# Fitting a minibinder to a basic helix-turn-helix surface

This site poses a problem of mixed chemistry. It is rich in arginine and lysine, whose charged tips need partners, yet it also presents a tryptophan whose broad ring suits nonpolar company. The target is a DNA-binding helix-turn-helix protein from Olsenella, possibly just one domain of it, and the binder is a 93-residue helical miniprotein. All structures here are predictions, and effects on binding are computed from them rather than measured.

Target: MSLQLKRIRKERGLTQRVMAEKLNVDWRTYGAWERGAHSISLAQAYECAEVLGCSIDEIAGHNTKKIYEDPYQAELNRCWNAMGERRKAALLVTARDAVMAERGDAQRNSLGEGVA

Starting binder: NNLSPAGRAAYEEMVALLEVQKQMIANFIKAVKDAGGKSQKQINFITETFFEDVVDDYSDAAKELGLSEEITERLVDELYDVFDRNHKENFGQ

Here is the predicted structure of the unmutated complex.
């Protein structure tokens, strides 16, 4: 686990000792986590995230940007979330049909129809 | 390595620095007490944030000189002992 614990903790205005108290761990142990001298379990990382009000991804330094949603995906999600179940089912049929069409095009190109 | 001449020189350098850091911690805590006019919460925040910076700098220096984490953490424990003792002596905490 790398060092984003320290940055996020300082942003929240907590000392290591206060952080350790909130986690119910010895403050020397918590300090060692921040220095990278001791590894932490996933359960401990979840507890840290809960105390800090952040995600485990943020603690790990995993960049979950953003990049994350291309504009088409974001719009599809908004539309999906605004639909009732009947229309969701109909949209899903259309999407599955499109996927099958894409596979058919790929096979045609692979079989040499795209070579011409 | 701990046994190489370079490893022994790095260890000896960090032990010498440790004594300087111990004295600095003791002096800072005493200065906070002597200044007065602070709540216990303010005292804890000021002394604890100072201590965190000292430990971080010490640990970084040890890493730069190539000391193992095991040795570094043993030396860092001595800084915690000095902090705890001086904090208790000056503030009862």
């Amino acid at each position: 686990m790398s060092l984003q614990l320290k940055r996020i903790r300082k942003e929240r205005g907590l000392t290591q000792r206060v952080m350790a108290e909130k986690l119910n761990v010895d403050w020397r142990t918590y300090g060692a986590w921040e220095r990278g001298a001791h590894s932490i379990s996933l359960a401990q990382a979840y507890e840290c995230a809960e105390v800090l009000g952040c995600s485990i991804d943020e603690i790990a330094g995993h960049n979950t940007k953003k990049i994350y949603e291309d504009p088409y995906q974001a719009e599809l999600n908004r539309c999906w979330n605004a639909m009732g179940e009947r229309r969701k089912a109909a949209l899903l049929v259309t999407a599955r049909d499109a996927v099958m069409a894409e596979r058919g095009d790929a096979q045609r190109n692979s079989l040499g129809e795209g070579v011409a | 390595n701990n046994l190489s001449p370079a490893g022994r020189a790095a260890y000896e350098e960090m032990v010498a620095l440790l004594e300087v850091q111990k004295q600095m911690i003791a002096n800072f805590i005493k200065a906070v007490k002597d200044a007065g006019g602070k709540s216990q919460k303010q005292i804890n925040f000021i002394t604890e944030t100072f201590f965190e910076d000292v430990v971080d700098d010490y640990s970084d220096a040890a890493k730069e000189l190539g000391l193992s984490e095991e040795i570094t953490e043993r030396l860092v424990d001595e800084l915690y002992d000095v902090f705890d003792r001086n904090h208790k002596e000056n503030f009862g905490q």

The binder's second helix faces the target's Lys6, Arg9, Lys10 and Thr15, its third faces Arg28 and Ala37, and both reach Trp27 and Arg35. Each variant is built on the incumbent, the best design so far, and compared with it.

## Variant 1: E52T + S59E + V76Y

The binder's Glu52 forms a salt bridge with the target's Arg9, packs against Thr15 and Gln16, and hydrogen-bonds to the Gln16 backbone. Binder residues Ser59 and Val76 only graze Arg35.

Predicted affinity is much lower, and no reliable complex emerges. Threonine lacks glutamate's charge and reach, a plausible cause, though the other replacements may contribute. The starting design stays.

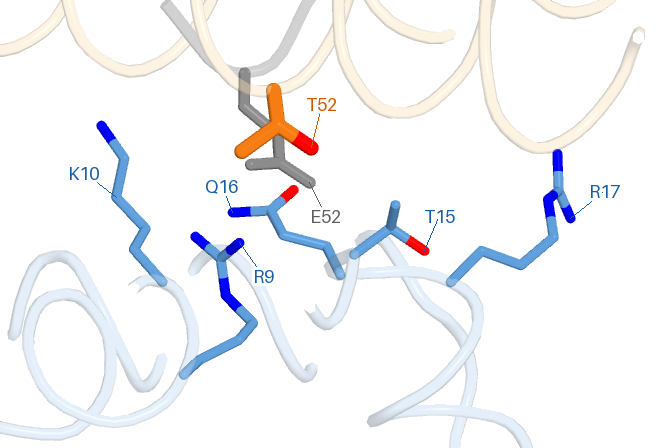
E52T near target Arg9, Thr15 and Gln16, with the old side chain gray, the new one orange and target residues blue. Dashes in these pictures mark polar contacts in a single prediction; a bond that most other predictions lack is treated as absent in the text.

## Variant 2: E52D + S59Q

Binder Glu52, the partner of target Arg9, keeps its charge but loses a methylene. Ser59, at the fringe of target Arg35, becomes glutamine.

The pair is expected to reduce affinity sharply and is dropped. The model cannot place the binder with confidence. Charge alone may be insufficient at 52, although position 59 has changed again too.

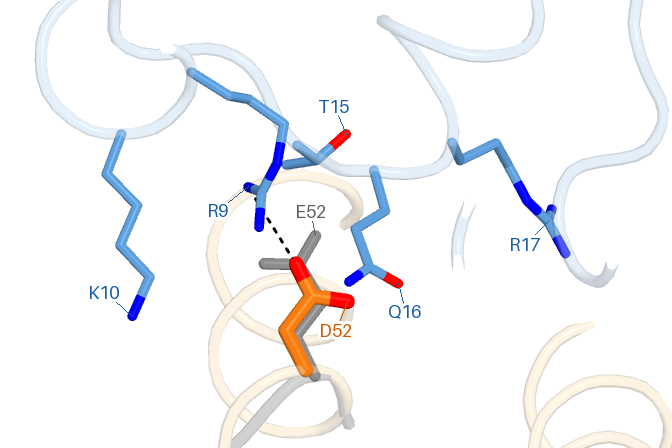
E52D with target Arg9, Lys10, Thr15 and Gln16.

## Variant 3: E73R + Y80F

Binder Glu73 pairs with target Arg35 and touches Ala37. Binder Tyr80 lies against Trp27 and Arg28 and hydrogen-bonds to Arg35.

By the model, this variant is less likely to bind, and its placement is uncertain. Arginine at 73 would face another positive charge, while phenylalanine lacks tyrosine's hydroxyl, so both could weaken the hold on Arg35. Neither is kept.

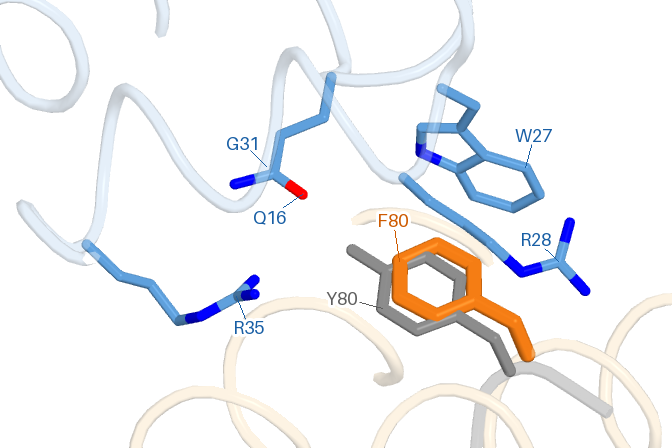
Y80F among target Trp27, Arg28 and Arg35.

## Variant 4: E48I + E73R

Binder Glu48 hydrogen-bonds to target Thr15 and rests against it and Arg17. Binder Glu73 supplies the salt bridge to Arg35.

Predicted affinity falls steeply, with no trustworthy binding mode, and the incumbent stands. Removing two acids and adding a base probably suits this positive surface poorly, and isoleucine's side chain cannot hydrogen-bond.

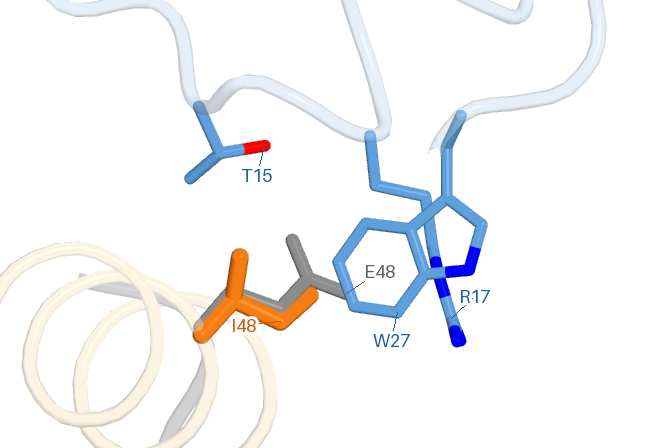
E48I beside target Thr15, Arg17 and Trp27.

## Variant 5: D81Q + F83I + D84R

The binder's Asp81 and Asp84 both form salt bridges with target Arg28, while its Phe83 contacts Trp27.

These replacements are expected to reduce affinity and are set aside. Gln81 finds no steady partner, Ile83 still meets Trp27, and Arg84 pairs with target Asp26. Elsewhere, binder His87 reaches Trp27, but Glu52 leaves Thr15 and Asp53 loses its salt bridge to Lys10. The gains may not repay stripping Arg28 of both acidic partners.

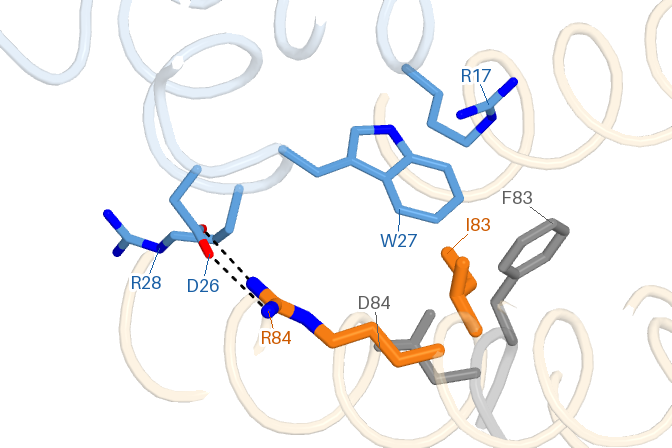
D84R + F83I near target Asp26, Trp27 and Arg28.

## Variant 6: F45D + F51V + V76D

Three nonpolar binder residues change: Phe45 against target Thr15, Phe51 against Trp27, and Val76 at the edge of Arg35.

The variant is far less likely to bind, by the model, and is discarded without a credible docked structure. Extra negative charge is evidently no guarantee here, perhaps because the lost rings supplied needed packing.

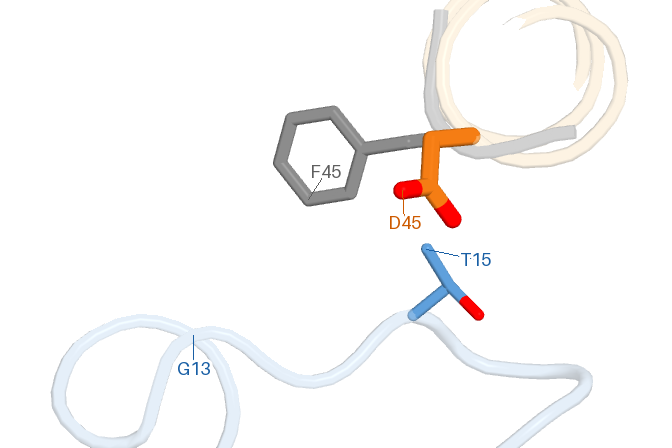
F45D next to target Gly13 and Thr15.

## Variant 7: E52A + E69P

Binder Glu52, which links target Arg9, Thr15 and Gln16, shrinks to alanine. Binder Glu69, which brushes Gly36 and Ala37, becomes proline.

Predicted affinity is lower, so the incumbent holds. Ala52 retains only packing against Gln16, and Pro69 makes no lasting contact. The missing salt bridge and hydrogen bond are likely costs. The contacts do not explain why this variant suffers less than those with threonine or aspartate at 52.

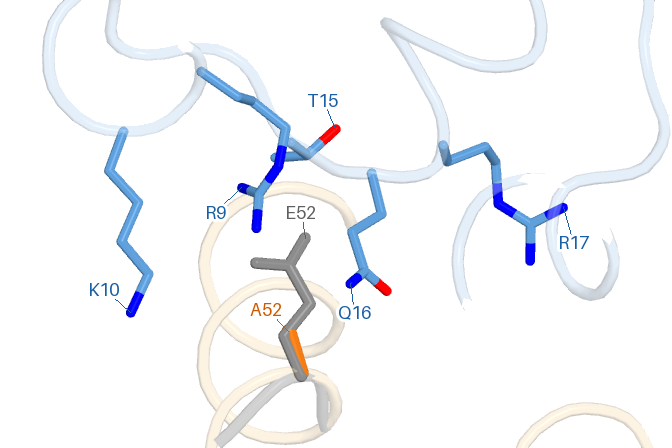
E52A facing target Arg9, Thr15 and Gln16.

## Variant 8: F45Y + E69D

Binder Phe45, resting on target Thr15, gains a hydroxyl. Binder Glu69, just within reach of Gly36 and Ala37, is shortened.

Together they are expected to enhance affinity, and this becomes the incumbent. Tyr45 preserves the Thr15 contact, while Asp69 now packs against Ala37. A snugger fit at that target loop may help, but the two contributions cannot be separated.

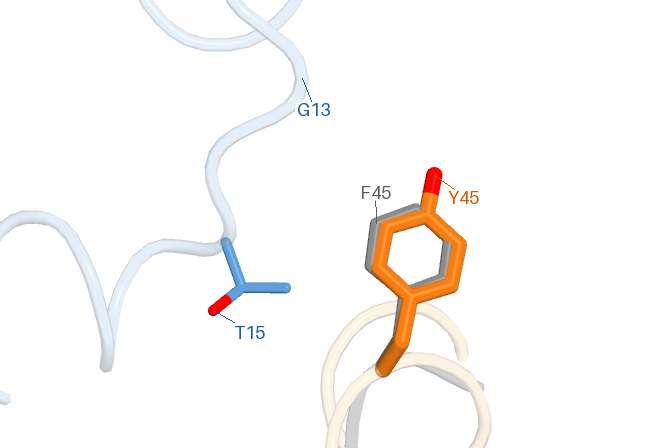
F45Y alongside target Gly13 and Thr15.

## Variant 9: F51V + E52Q

Binder Phe51 contacts target Trp27, and its neighbor Glu52 bridges to Arg9 while holding Thr15 and Gln16.

Predicted affinity drops greatly, no dependable complex forms, and both replacements are rejected. Glutamine has glutamate's length without its charge. Valine is short and a poor helix former, so either could be responsible.

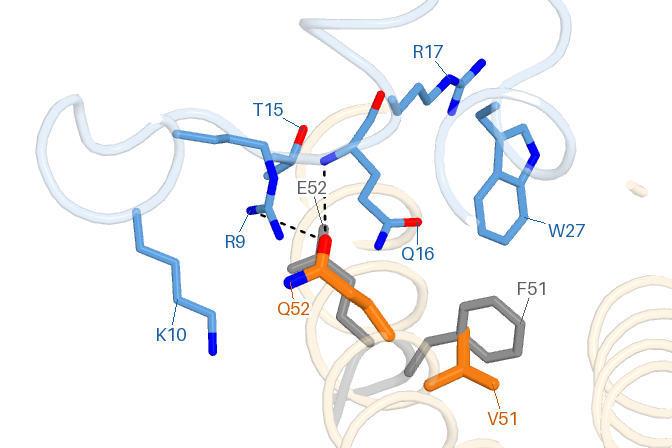
E52Q + F51V near target Arg9, Gln16 and Trp27.

## Variant 10: D53N + Y80Q + F83V

In the incumbent, Asp53 only skims target Lys10. Binder Tyr80 contacts Trp27, Arg28 and Arg35, and Phe83 leans on Trp27.

The model finds this variant less likely to bind, and it is not retained. Asn53 stays marginal, Val83 still touches Trp27, and Gln80 keeps its packing but hydrogen-bonds to Arg28 instead of Arg35. Binder Asp84 gains contact with Trp27, and His87 with Arg17. However, binder Phe51, Glu52 and Val55 part from Trp27, Thr15 and Arg35, respectively, suggesting that the smaller side chains unseat the second helix.

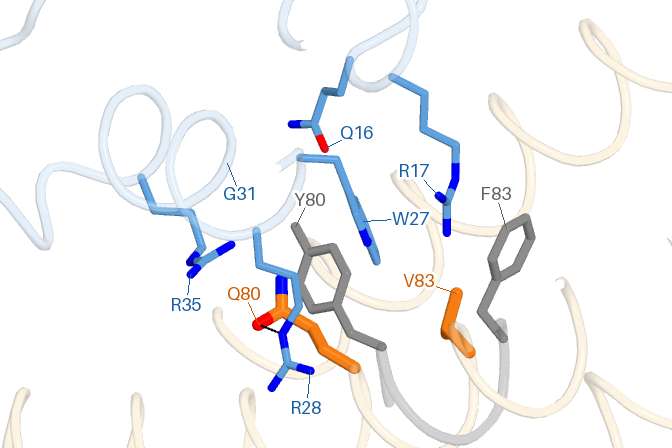
Y80Q + F83V around target Trp27, Arg28 and Arg35.

## Variant 11: Q21L + K63R + D77S

Binder Gln21, in the first helix, has no steady target contact. Binder Lys63 hydrogen-bonds to the backbone of target Arg35, and Asp77 makes a backbone hydrogen bond with Arg28.

Predicted affinity is much higher, making this the new incumbent. Leu21 remains out of contact and Arg63 preserves the bond to Arg35. Ser77 keeps the backbone bond and adds another hydrogen bond to Arg28. Its small hydroxyl may fit there better than a carboxylate, though no variant tests it alone.

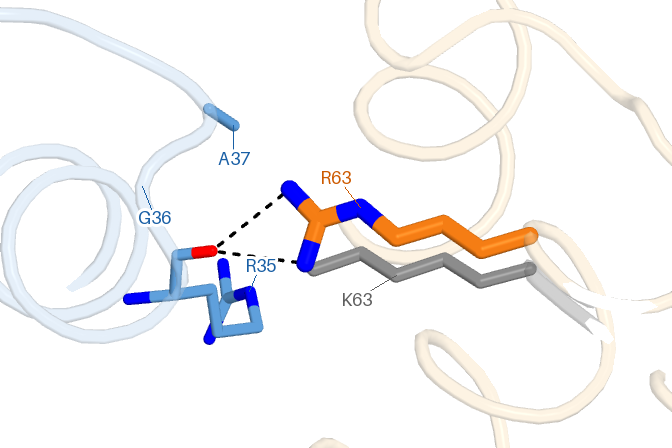
K63R beside target Arg35, Gly36 and Ala37.

## Variant 12: E52D + E73K + Y80I

Binder Glu52 and Glu73 pair with target Arg9 and Arg35, respectively. Binder Tyr80 now simply packs against Trp27 and Arg28.

A large reduction in affinity is expected, and the incumbent remains. With no convincing complex to inspect, the shortened acid, reversed charge and lost ring are all suspects.

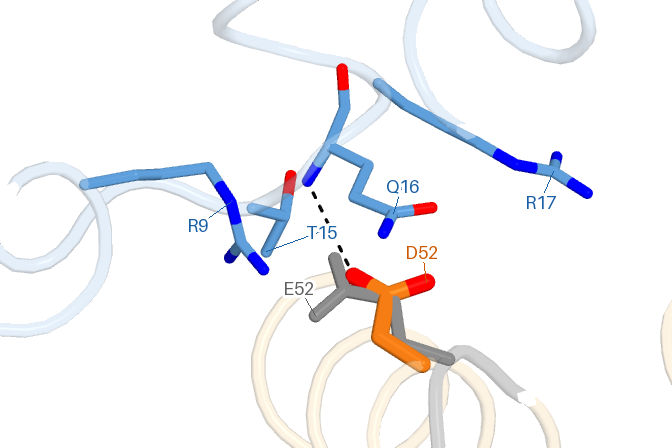
E52D near target Arg9, Thr15, Gln16 and Arg17.

## Variant 13: V76I + H87K

Binder Val76 is barely in contact with target Arg35, and His87 has no regular partner.

Predicted affinity is essentially unchanged, so neither replacement is adopted. Ile76 now packs against Arg35, but Lys87 sits near the target's positive Arg17. The effects may cancel, or both may be negligible.

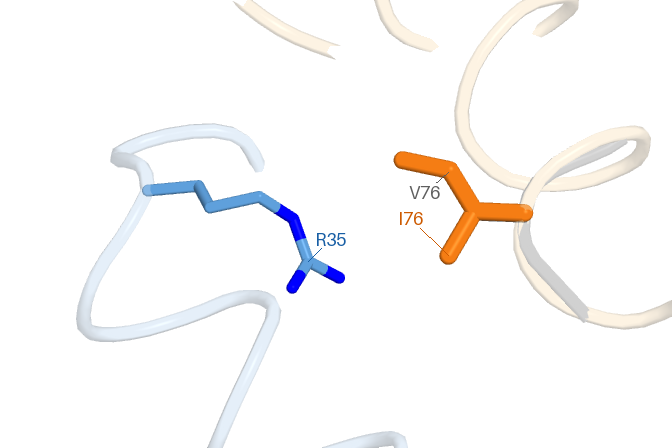
V76I against target Arg35.

## Variant 14: V82A + H87K

Neither Val82 nor His87, both in the binder's third helix, steadily touches the target.

By the model, binding is about as likely as before, and the incumbent stays. Ala82 and Lys87 also lack steady contacts, which probably explains the tolerance.

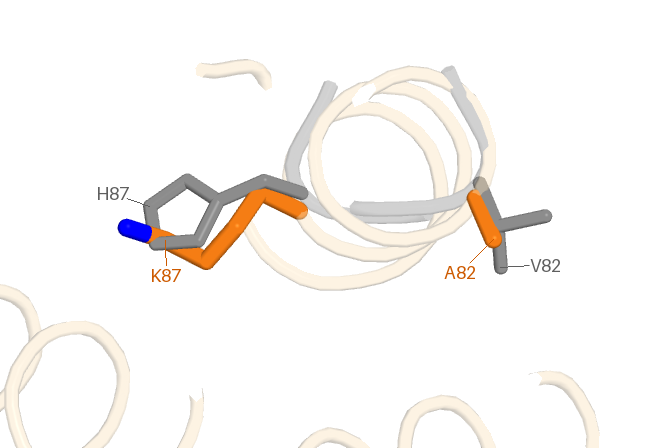
V82A + H87K, with no target residue close enough to draw.

## Variant 15: D69A + Y80I

Binder Asp69 sits against target Ala37, while Tyr80 spans Trp27 and Arg28.

This pair is expected to reduce affinity and is left behind. Ala69 keeps its contact, but Ile80 reaches only Arg28. Binder Glu73 picks up Ala32, while Ser77 loses its backbone bond to Arg28. Isoleucine seems a poor substitute for a flat ring here, though losing the charge at 69 may also matter.

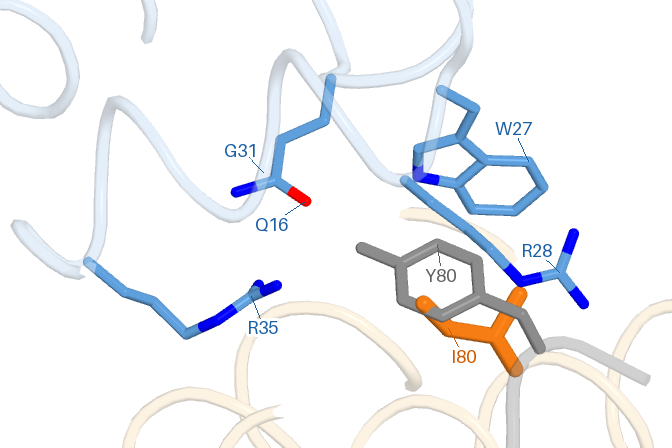
Y80I amid target Trp27, Arg28 and Arg35.

## Variant 16: F51L + D84Q

Binder Phe51 packs against target Trp27, and Asp84 forms a salt bridge with Arg28.

Predicted affinity is higher, and both replacements carry forward. Leu51 maintains the Trp27 contact, while Gln84 touches that ring and hydrogen-bonds to Arg28. Binder Glu48 also reaches Trp27, and Glu52 trades its bond to the Gln16 backbone for salt bridges with Lys6 and Lys10. Leucine may offer reach that valine lacks. Unlike in variant 5, binder Asp81 remains to pair with Arg28, which may make a neutral residue at 84 affordable.

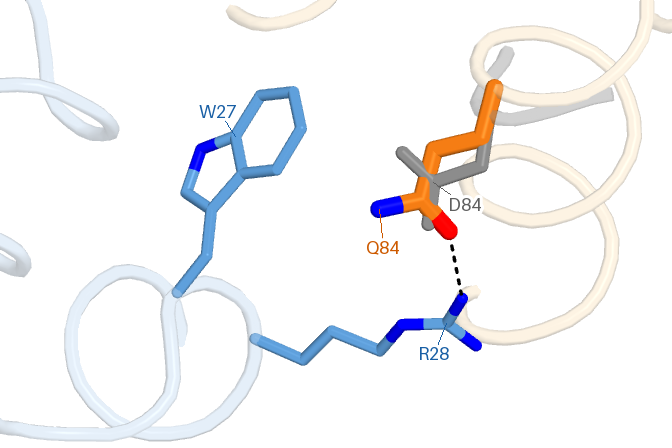
D84Q beside target Trp27 and Arg28.

## What this target wants

Variant 16 is the best design overall, carrying Q21L + F45Y + F51L + K63R + E69D + D77S + D84Q. Its interface is modelled confidently, and its predicted affinity is much higher than the starting design's.

Final binder: NNLSPAGRAAYEEMVALLEVLKQMIANFIKAVKDAGGKSQKQINYITETFLEDVVDDYSDAARELGLSDEITERLVSELYDVFQRNHKENFGQ

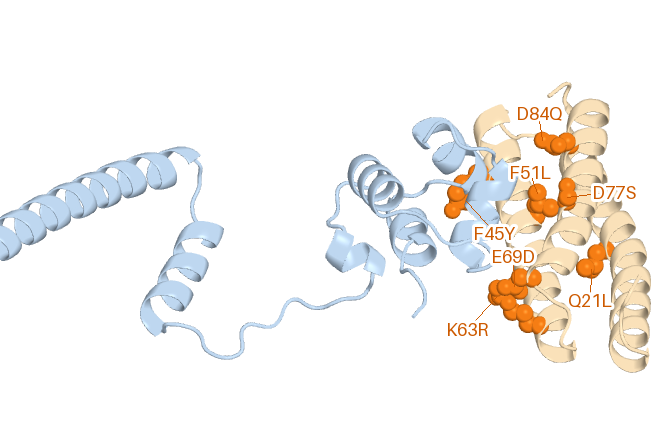
The final complex, with the target pale blue, the binder pale orange and side chains that differ from the start as orange spheres.

The predictions favor well-placed acids on the binder: Glu52 for the target's Lys6, Arg9 and Lys10, Asp56 for Lys6, Glu48 for Thr15 and Arg17, Glu73 for Arg35, and Asp81 for Arg28. Neutral hydrogen-bonding side chains, Ser77 and Gln84, complete the setting for Arg28.

They also favor substantial packing around target Trp27, from binder Leu51 and the rings of Tyr80 and Phe83. At the margins, binder Tyr45 covers Thr15, Asp69 meets Ala37, and Val55 and Arg63 contact Arg35.

The predictions argue against replacing binder Glu52 or Tyr80, even conservatively, and against a positive charge at 73, valine at 51 or smaller side chains at 83. Because replacements always came in groups, these preferences remain inferences, firmest where a pattern recurs.